Fitting an antibody Fv to a Rhodotorula cupin

This site posed a mixed chemical problem: aromatic side chains to be covered lay beside charges of both signs and backbone groups needing hydrogen-bond partners. The target was an (S)-ureidoglycine aminohydrolase cupin domain-containing protein from Rhodotorula, possibly just one domain of it. All structures and binding outcomes here were computed, not measured.

Target sequence: MSTTQTIQITKAVASQPLIDGFPGGQLLDFAAFPSSSGPATAGVYRNLGNVPQFDVAGYPEDEFKYVIDGEMAVVQGGKEMVALAGDLVYIPKGAAFTVLPTVFTAVFFSARAPAFTKAPRFSAQL

Starting Fv: VH: EVQLEESGGGLVTPGGSLRLSCAASGYTFDSGMLSWVRQTPEKRLEWVAFIIPLINSMSYPDTVKGRFTISRDDAKNTLYLQMSSLQSEDTAMYYCTRDDFSDGYYWGRGTTLTVSS VL: QAVVTQESALTTSPGETVTLTCRSSTGAITEETFRNWVQEKPDHLFTGLIGARNTRFAGVPVRFSGSLIGGKAALTITGAQTEDEAIYFCALLTVVSIVFGGGTKLTVL

Binder residues carry H: or L: for the heavy or light chain and are numbered sequentially along each. Unprefixed residues are the target's. Each mutant was made from, and compared with, the best design so far.

The first mutant combined H:T28Y, H:I55V and L:V95A, and according to the structural model it decreased binding. In CDR-H1, H:Tyr28 reached beyond Ser123 to Arg121 and Phe122. In CDR-H2, the shorter H:Val55 kept Phe22 and Phe54 but lost Tyr59, while L:Ala95 in CDR-L3 met Val51 instead of grazing Pro52. Reduced hydrophobic packing may have mattered, but no mutation could be blamed individually. The starting design stayed.

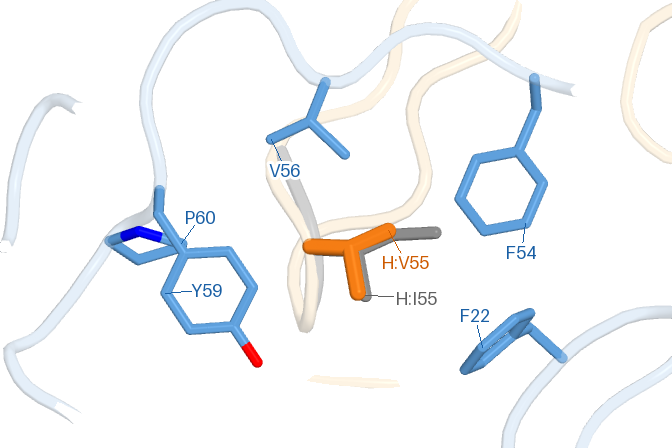
H:I55V near Phe22, Phe54 and Tyr59, with the old side chain gray, the new one orange and target residues blue. In every panel, a dashed line is a polar contact in that particular model; a bond that most other predictions lack is treated as absent in the text.

L:T94N, in CDR-L3, seemed to help predicted binding. Neither threonine nor asparagine touched the target steadily. Elsewhere, H:Asp100 gained a salt bridge to Arg121 and H:Asn77 left Leu126, so any benefit was probably indirect. This became the best design so far.

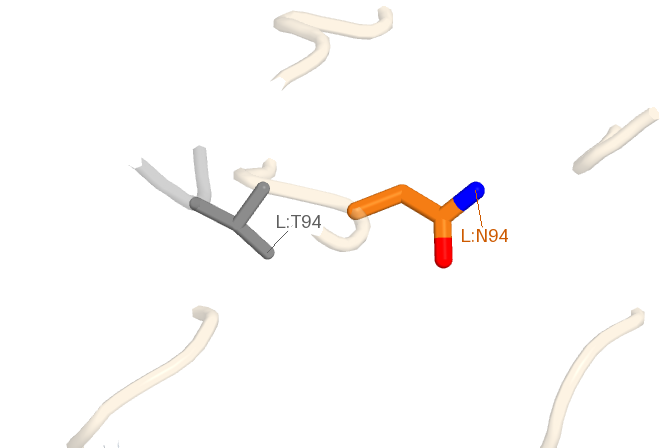
L:T94N, with the old binder laid onto the new pose and no target residue near enough to draw.

H:G26M, in CDR-H1, left modelled binding essentially as it was. The glycine had only brushed Phe122, and the long methionine found no lasting partner. It was not kept.

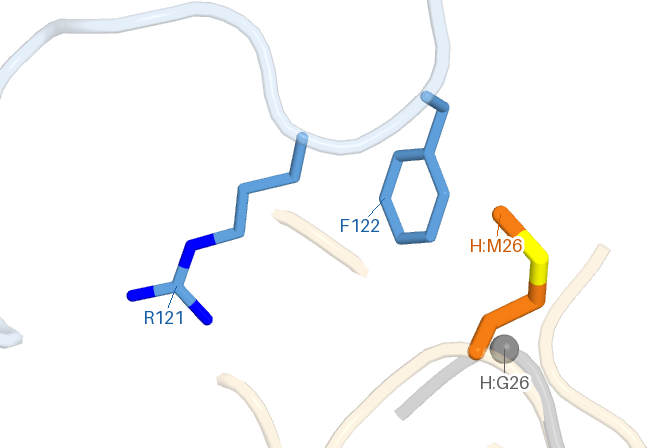
H:G26M with Arg121 and Phe122.

With H:S57T, H:S102T and L:R53T together, the predicted result was a large loss of binding. H:Thr57 preserved the hydrogen bond to the Asp55 backbone, and H:Thr102 gave up only a faint contact with Asp20. In CDR-L2, however, L:Thr53 lacked the charge and reach to replace arginine's salt bridge with Asp20. That was a plausible cause, though neighboring packing on Pro23, Phe54 and Phe116 also disappeared. The set was dropped.

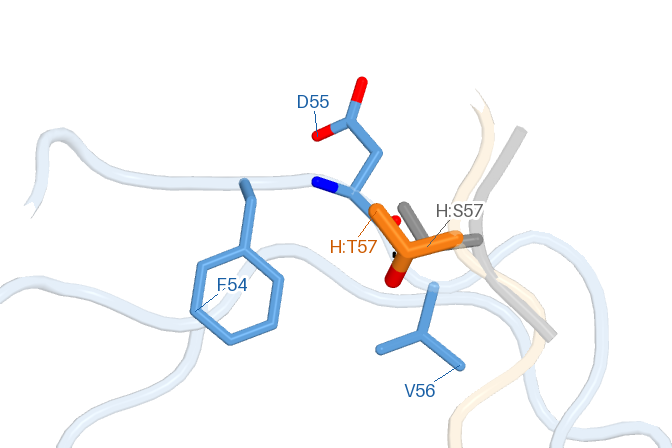
H:S57T beside Phe54, Asp55 and Val56.

H:F101Y, applied to CDR-H3, yielded a looser binder in the model. The ring still lay against Asp20 through Pro23, and its new hydroxyl allowed a hydrogen bond to the Gly21 backbone. Yet H:Phe50 and H:Ile52 lost Phe54, and H:Leu54 traded Gly21 for Arg112. Accommodating the polar group may have cost more than the bond returned, and phenylalanine stayed.

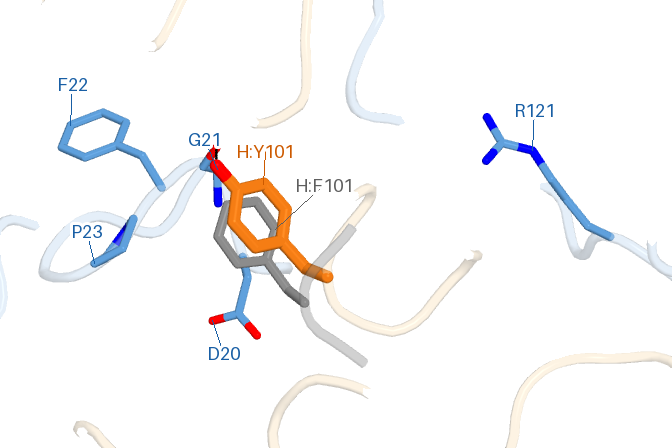
H:F101Y with Asp20, Gly21, Phe22, Pro23 and Arg121.

In the H:S102T mutant, the computed hold on the target was about the same. Threonine skimmed Asp20 as serine had, although the salt bridge from H:Asp103 to Arg121 was lost. This suggested that the earlier triple mutant had suffered mainly from its other mutations. Serine was retained.

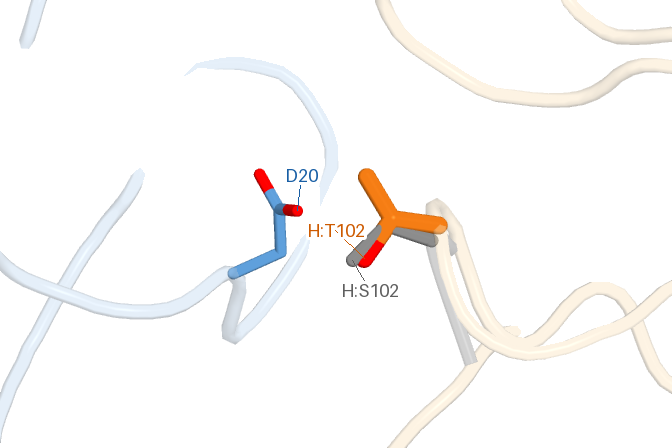
H:S102T next to Asp20.

The model showed H:D30S leaving binding largely unaffected. This CDR-H1 aspartate had bridged to Arg121 in the starting design but now only grazed Ala115, and serine grazed Ala115 and Phe116. H:Asp100 and H:Asp103 lost their salt bridges to Arg121 without evident penalty. The mutation was not adopted.

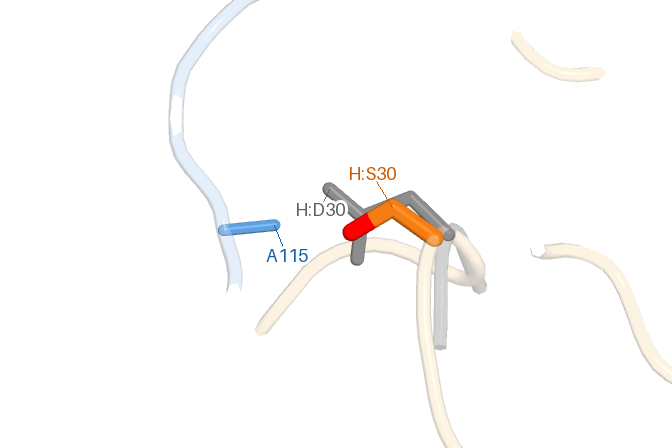
H:D30S beside Ala115.

H:Y27I seemed not to matter for predicted binding. The CDR-H1 tyrosine had rested on Phe122, whereas isoleucine only just reached Arg121. That aromatic pairing apparently contributed little, and the best design so far stood.

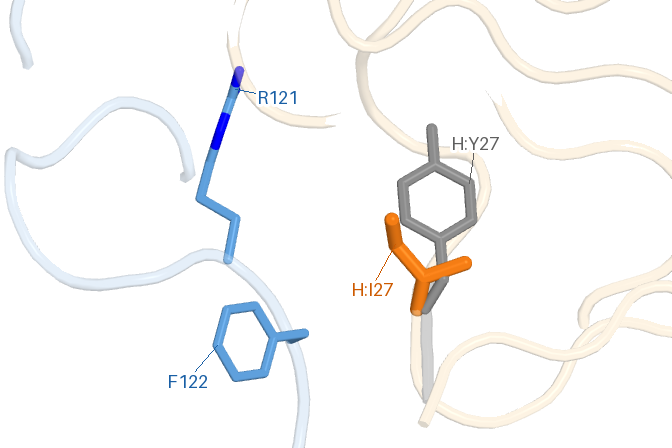
H:Y27I with Arg121 and Phe122.

H:I52V, in CDR-H2, weakened modelled binding. Isoleucine had spanned Phe22 and Phe54, while valine, a carbon shorter, reached only Phe22. Poorer filling of the space beside these rings was a likely explanation, and isoleucine stayed.

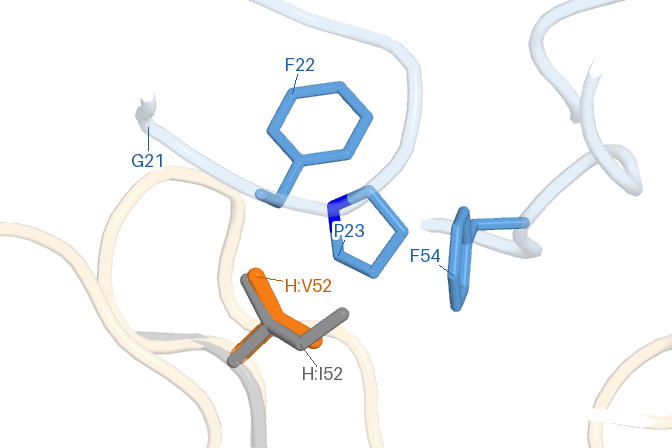
H:I52V with Gly21, Phe22, Pro23 and Phe54.

With H:G26L, the predicted result was no real change in binding. Leucine exchanged glycine's glancing contact with Phe122 for equally light ones with Ala124, Gln125 and Leu126. As with methionine, extra bulk found no firm seat by the target's tail and was not kept.

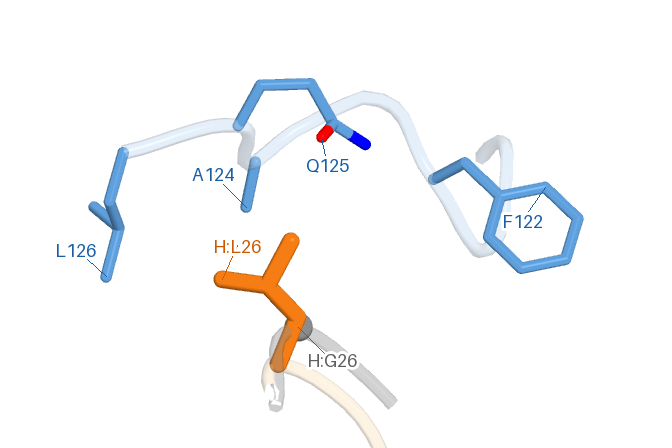
H:G26L near Phe122, Ala124, Gln125 and Leu126.

H:G26A, H:G32N and H:S102R, applied together, yielded a tighter predicted binder. H:Ala26 settled against Ser123, and H:Arg102 had no steady contact. In CDR-H1, H:Gly32 had scarcely met Gly21, but asparagine, whose amide both donates and accepts, hydrogen-bonded to Arg121 and the backbone of Asp20 and Gly21. H:Asp30 also gained a backbone hydrogen bond to Arg121. This network may have outweighed lost packing on Phe116 and Phe54, including that of H:Ile52, though asparagine was never tested alone. All three were carried forward.

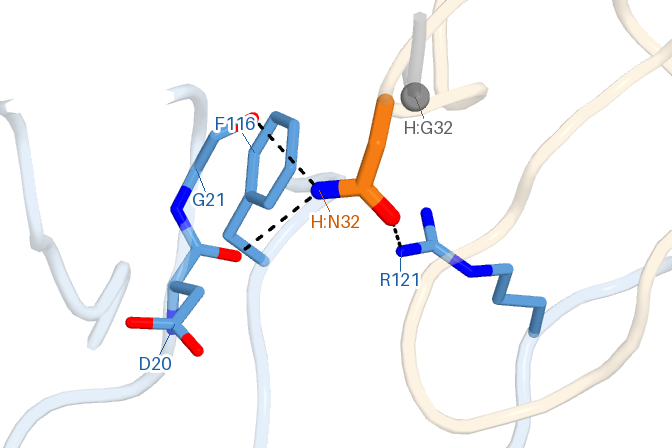
H:G32N with Asp20, Gly21, Phe116 and Arg121.

In the H:P53F mutant, the modelled hold on the target was far weaker. Both side chains made only marginal contact with Pro60, but H:Asn32 lost its bonds to the Asp20 and Gly21 backbone. Replacing the rigid proline with a bulky ring may have reshaped CDR-H2 and disturbed neighboring CDR-H1. Proline stayed.

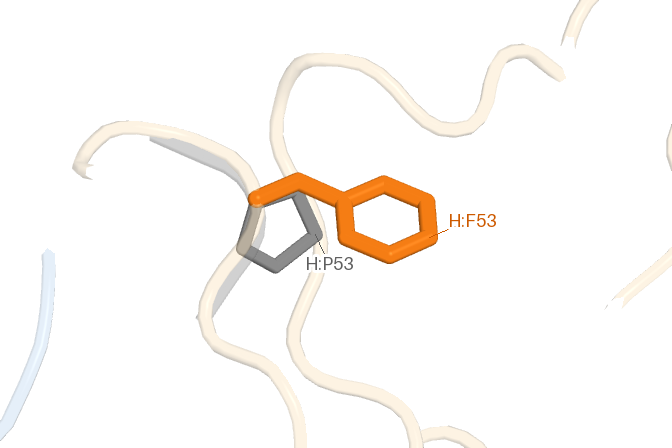
H:P53F, with no target residue near enough to draw.

H:N56D, H:R102Y and L:L93M together sharply decreased binding according to the model, which could no longer place the binder reliably. Previously, H:Asn56 had hydrogen-bonded to the Ala57 and Gly58 backbone and leaned on Pro60, L:Leu93 had covered Pro23, and H:Arg102 had lacked a stable partner. Aspartate's side chain cannot donate a hydrogen bond as asparagine's can, but the cause remained unresolved. None was kept.

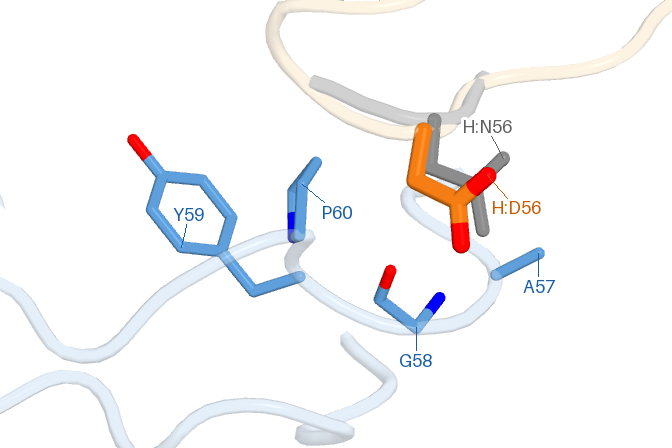
H:N56D near Ala57, Gly58, Tyr59 and Pro60, with the mutant laid onto the earlier design's pose.

The combination of H:I55F, H:N56W and H:R102K seemed to hurt predicted binding severely, again leaving no trustworthy pose. H:Ile55 had fitted against Phe22, Phe54 and Tyr59, and adjacent large rings may have crowded this stretch while removing the asparagine amide. Positions H:56 and H:102 had changed in both unplaceable mutants, so neither could be singled out. This set was also dropped.

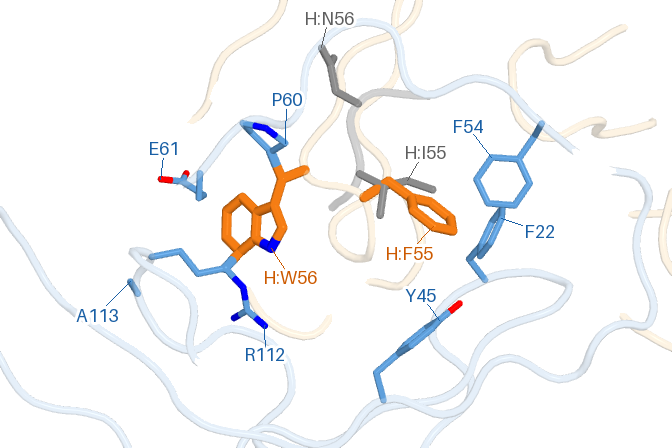
H:I55F and H:N56W among Phe22, Tyr45, Phe54, Pro60, Glu61 and Arg112.

L:F34H, in CDR-L1, strengthened modelled binding. Phenylalanine had made no sustained contact, whereas histidine lay against Asp20 and Pro23, plausibly because a smaller, polar ring better suited a neighboring carboxylate. L:Leu93 left Pro23 as H:Phe101 gained contact with it, and H:Arg102 now met Ile19 and hydrogen-bonded to the Lys118 backbone. This became the best design so far.

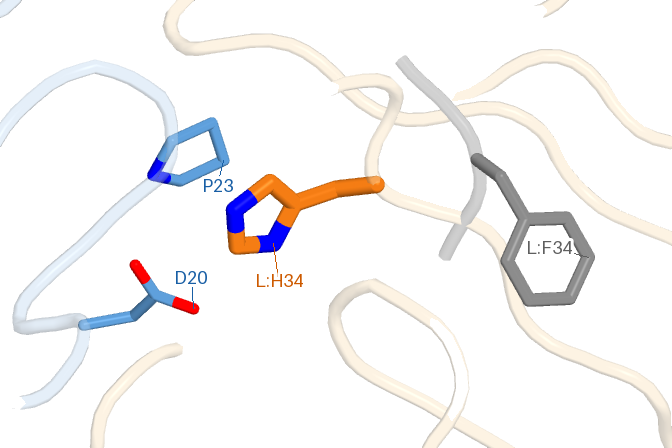
L:F34H with Asp20 and Pro23, the old binder laid onto the new pose.

With the reversion H:A26G, the predicted result was little change in binding. Alanine had by now come to rest on Phe122, and glycine lost that contact. The alanine therefore seemed a minor part of the earlier triple mutant's gain, but it was left in place.

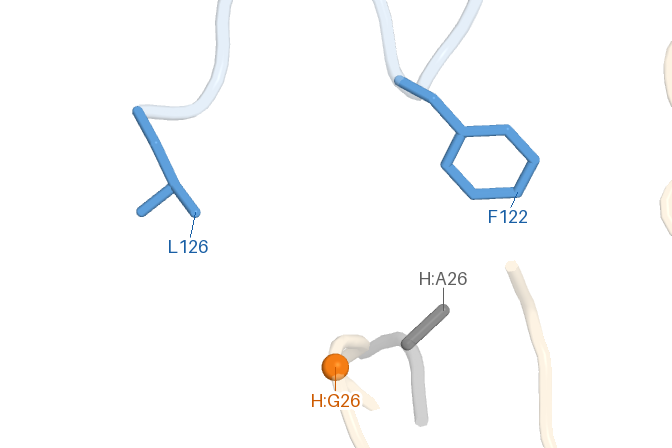
H:A26G near Phe122 and Leu126.

The best design overall carried H:G26A, H:G32N, H:S102R, L:T94N and L:F34H. It was predicted to bind far better than the start, with a confidently modelled interface.

Final Fv: VH: EVQLEESGGGLVTPGGSLRLSCAASAYTFDSNMLSWVRQTPEKRLEWVAFIIPLINSMSYPDTVKGRFTISRDDAKNTLYLQMSSLQSEDTAMYYCTRDDFRDGYYWGRGTTLTVSS VL: QAVVTQESALTTSPGETVTLTCRSSTGAITEETHRNWVQEKPDHLFTGLIGARNTRFAGVPVRFSGSLIGGKAALTITGAQTEDEAIYFCALLNVVSIVFGGGTKLTVL

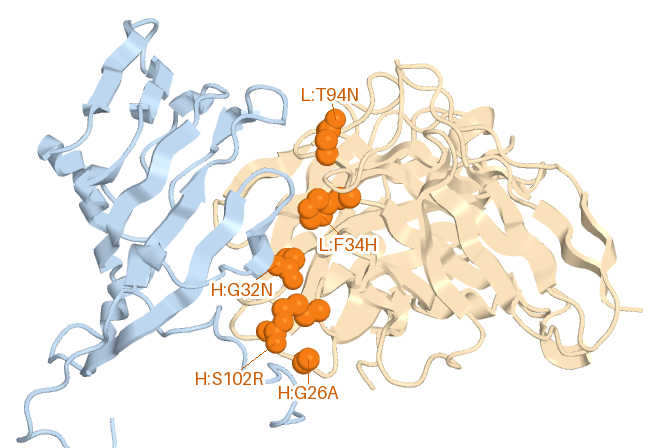
The final complex, with the target pale blue, the binder pale orange and side chains that differ from the start as orange spheres.

Overall, the predictions favored nonpolar cover for Phe22, Pro23 and Phe54, supplied by isoleucines at H:52 and H:55, H:Leu54, H:Phe101 and valines at L:95 and L:96. They favored small polar residues, H:Asn56 and H:Ser57, along the backbone from Asp55 to Gly58. Around Asp20, the preferred arrangement was a positive charge at L:Arg53, a polar ring at L:His34 and an amide at H:Asn32 linking the backbone to Arg121. H:Arg102 reached the backbone around Lys118, and L:Asn94 ended up against Pro52. Aspartates paired with Arg121, though those bridges appeared dispensable when lost, and mutations at H:26, H:27 and H:30 mattered little. The predictions argued against shortening H:Ile52, adding a hydroxyl to H:Phe101 or putting a bulky ring in place of H:Pro53, and, on the weaker evidence of combined mutations, against disturbing H:Ile55, H:Asn56 or L:Arg53.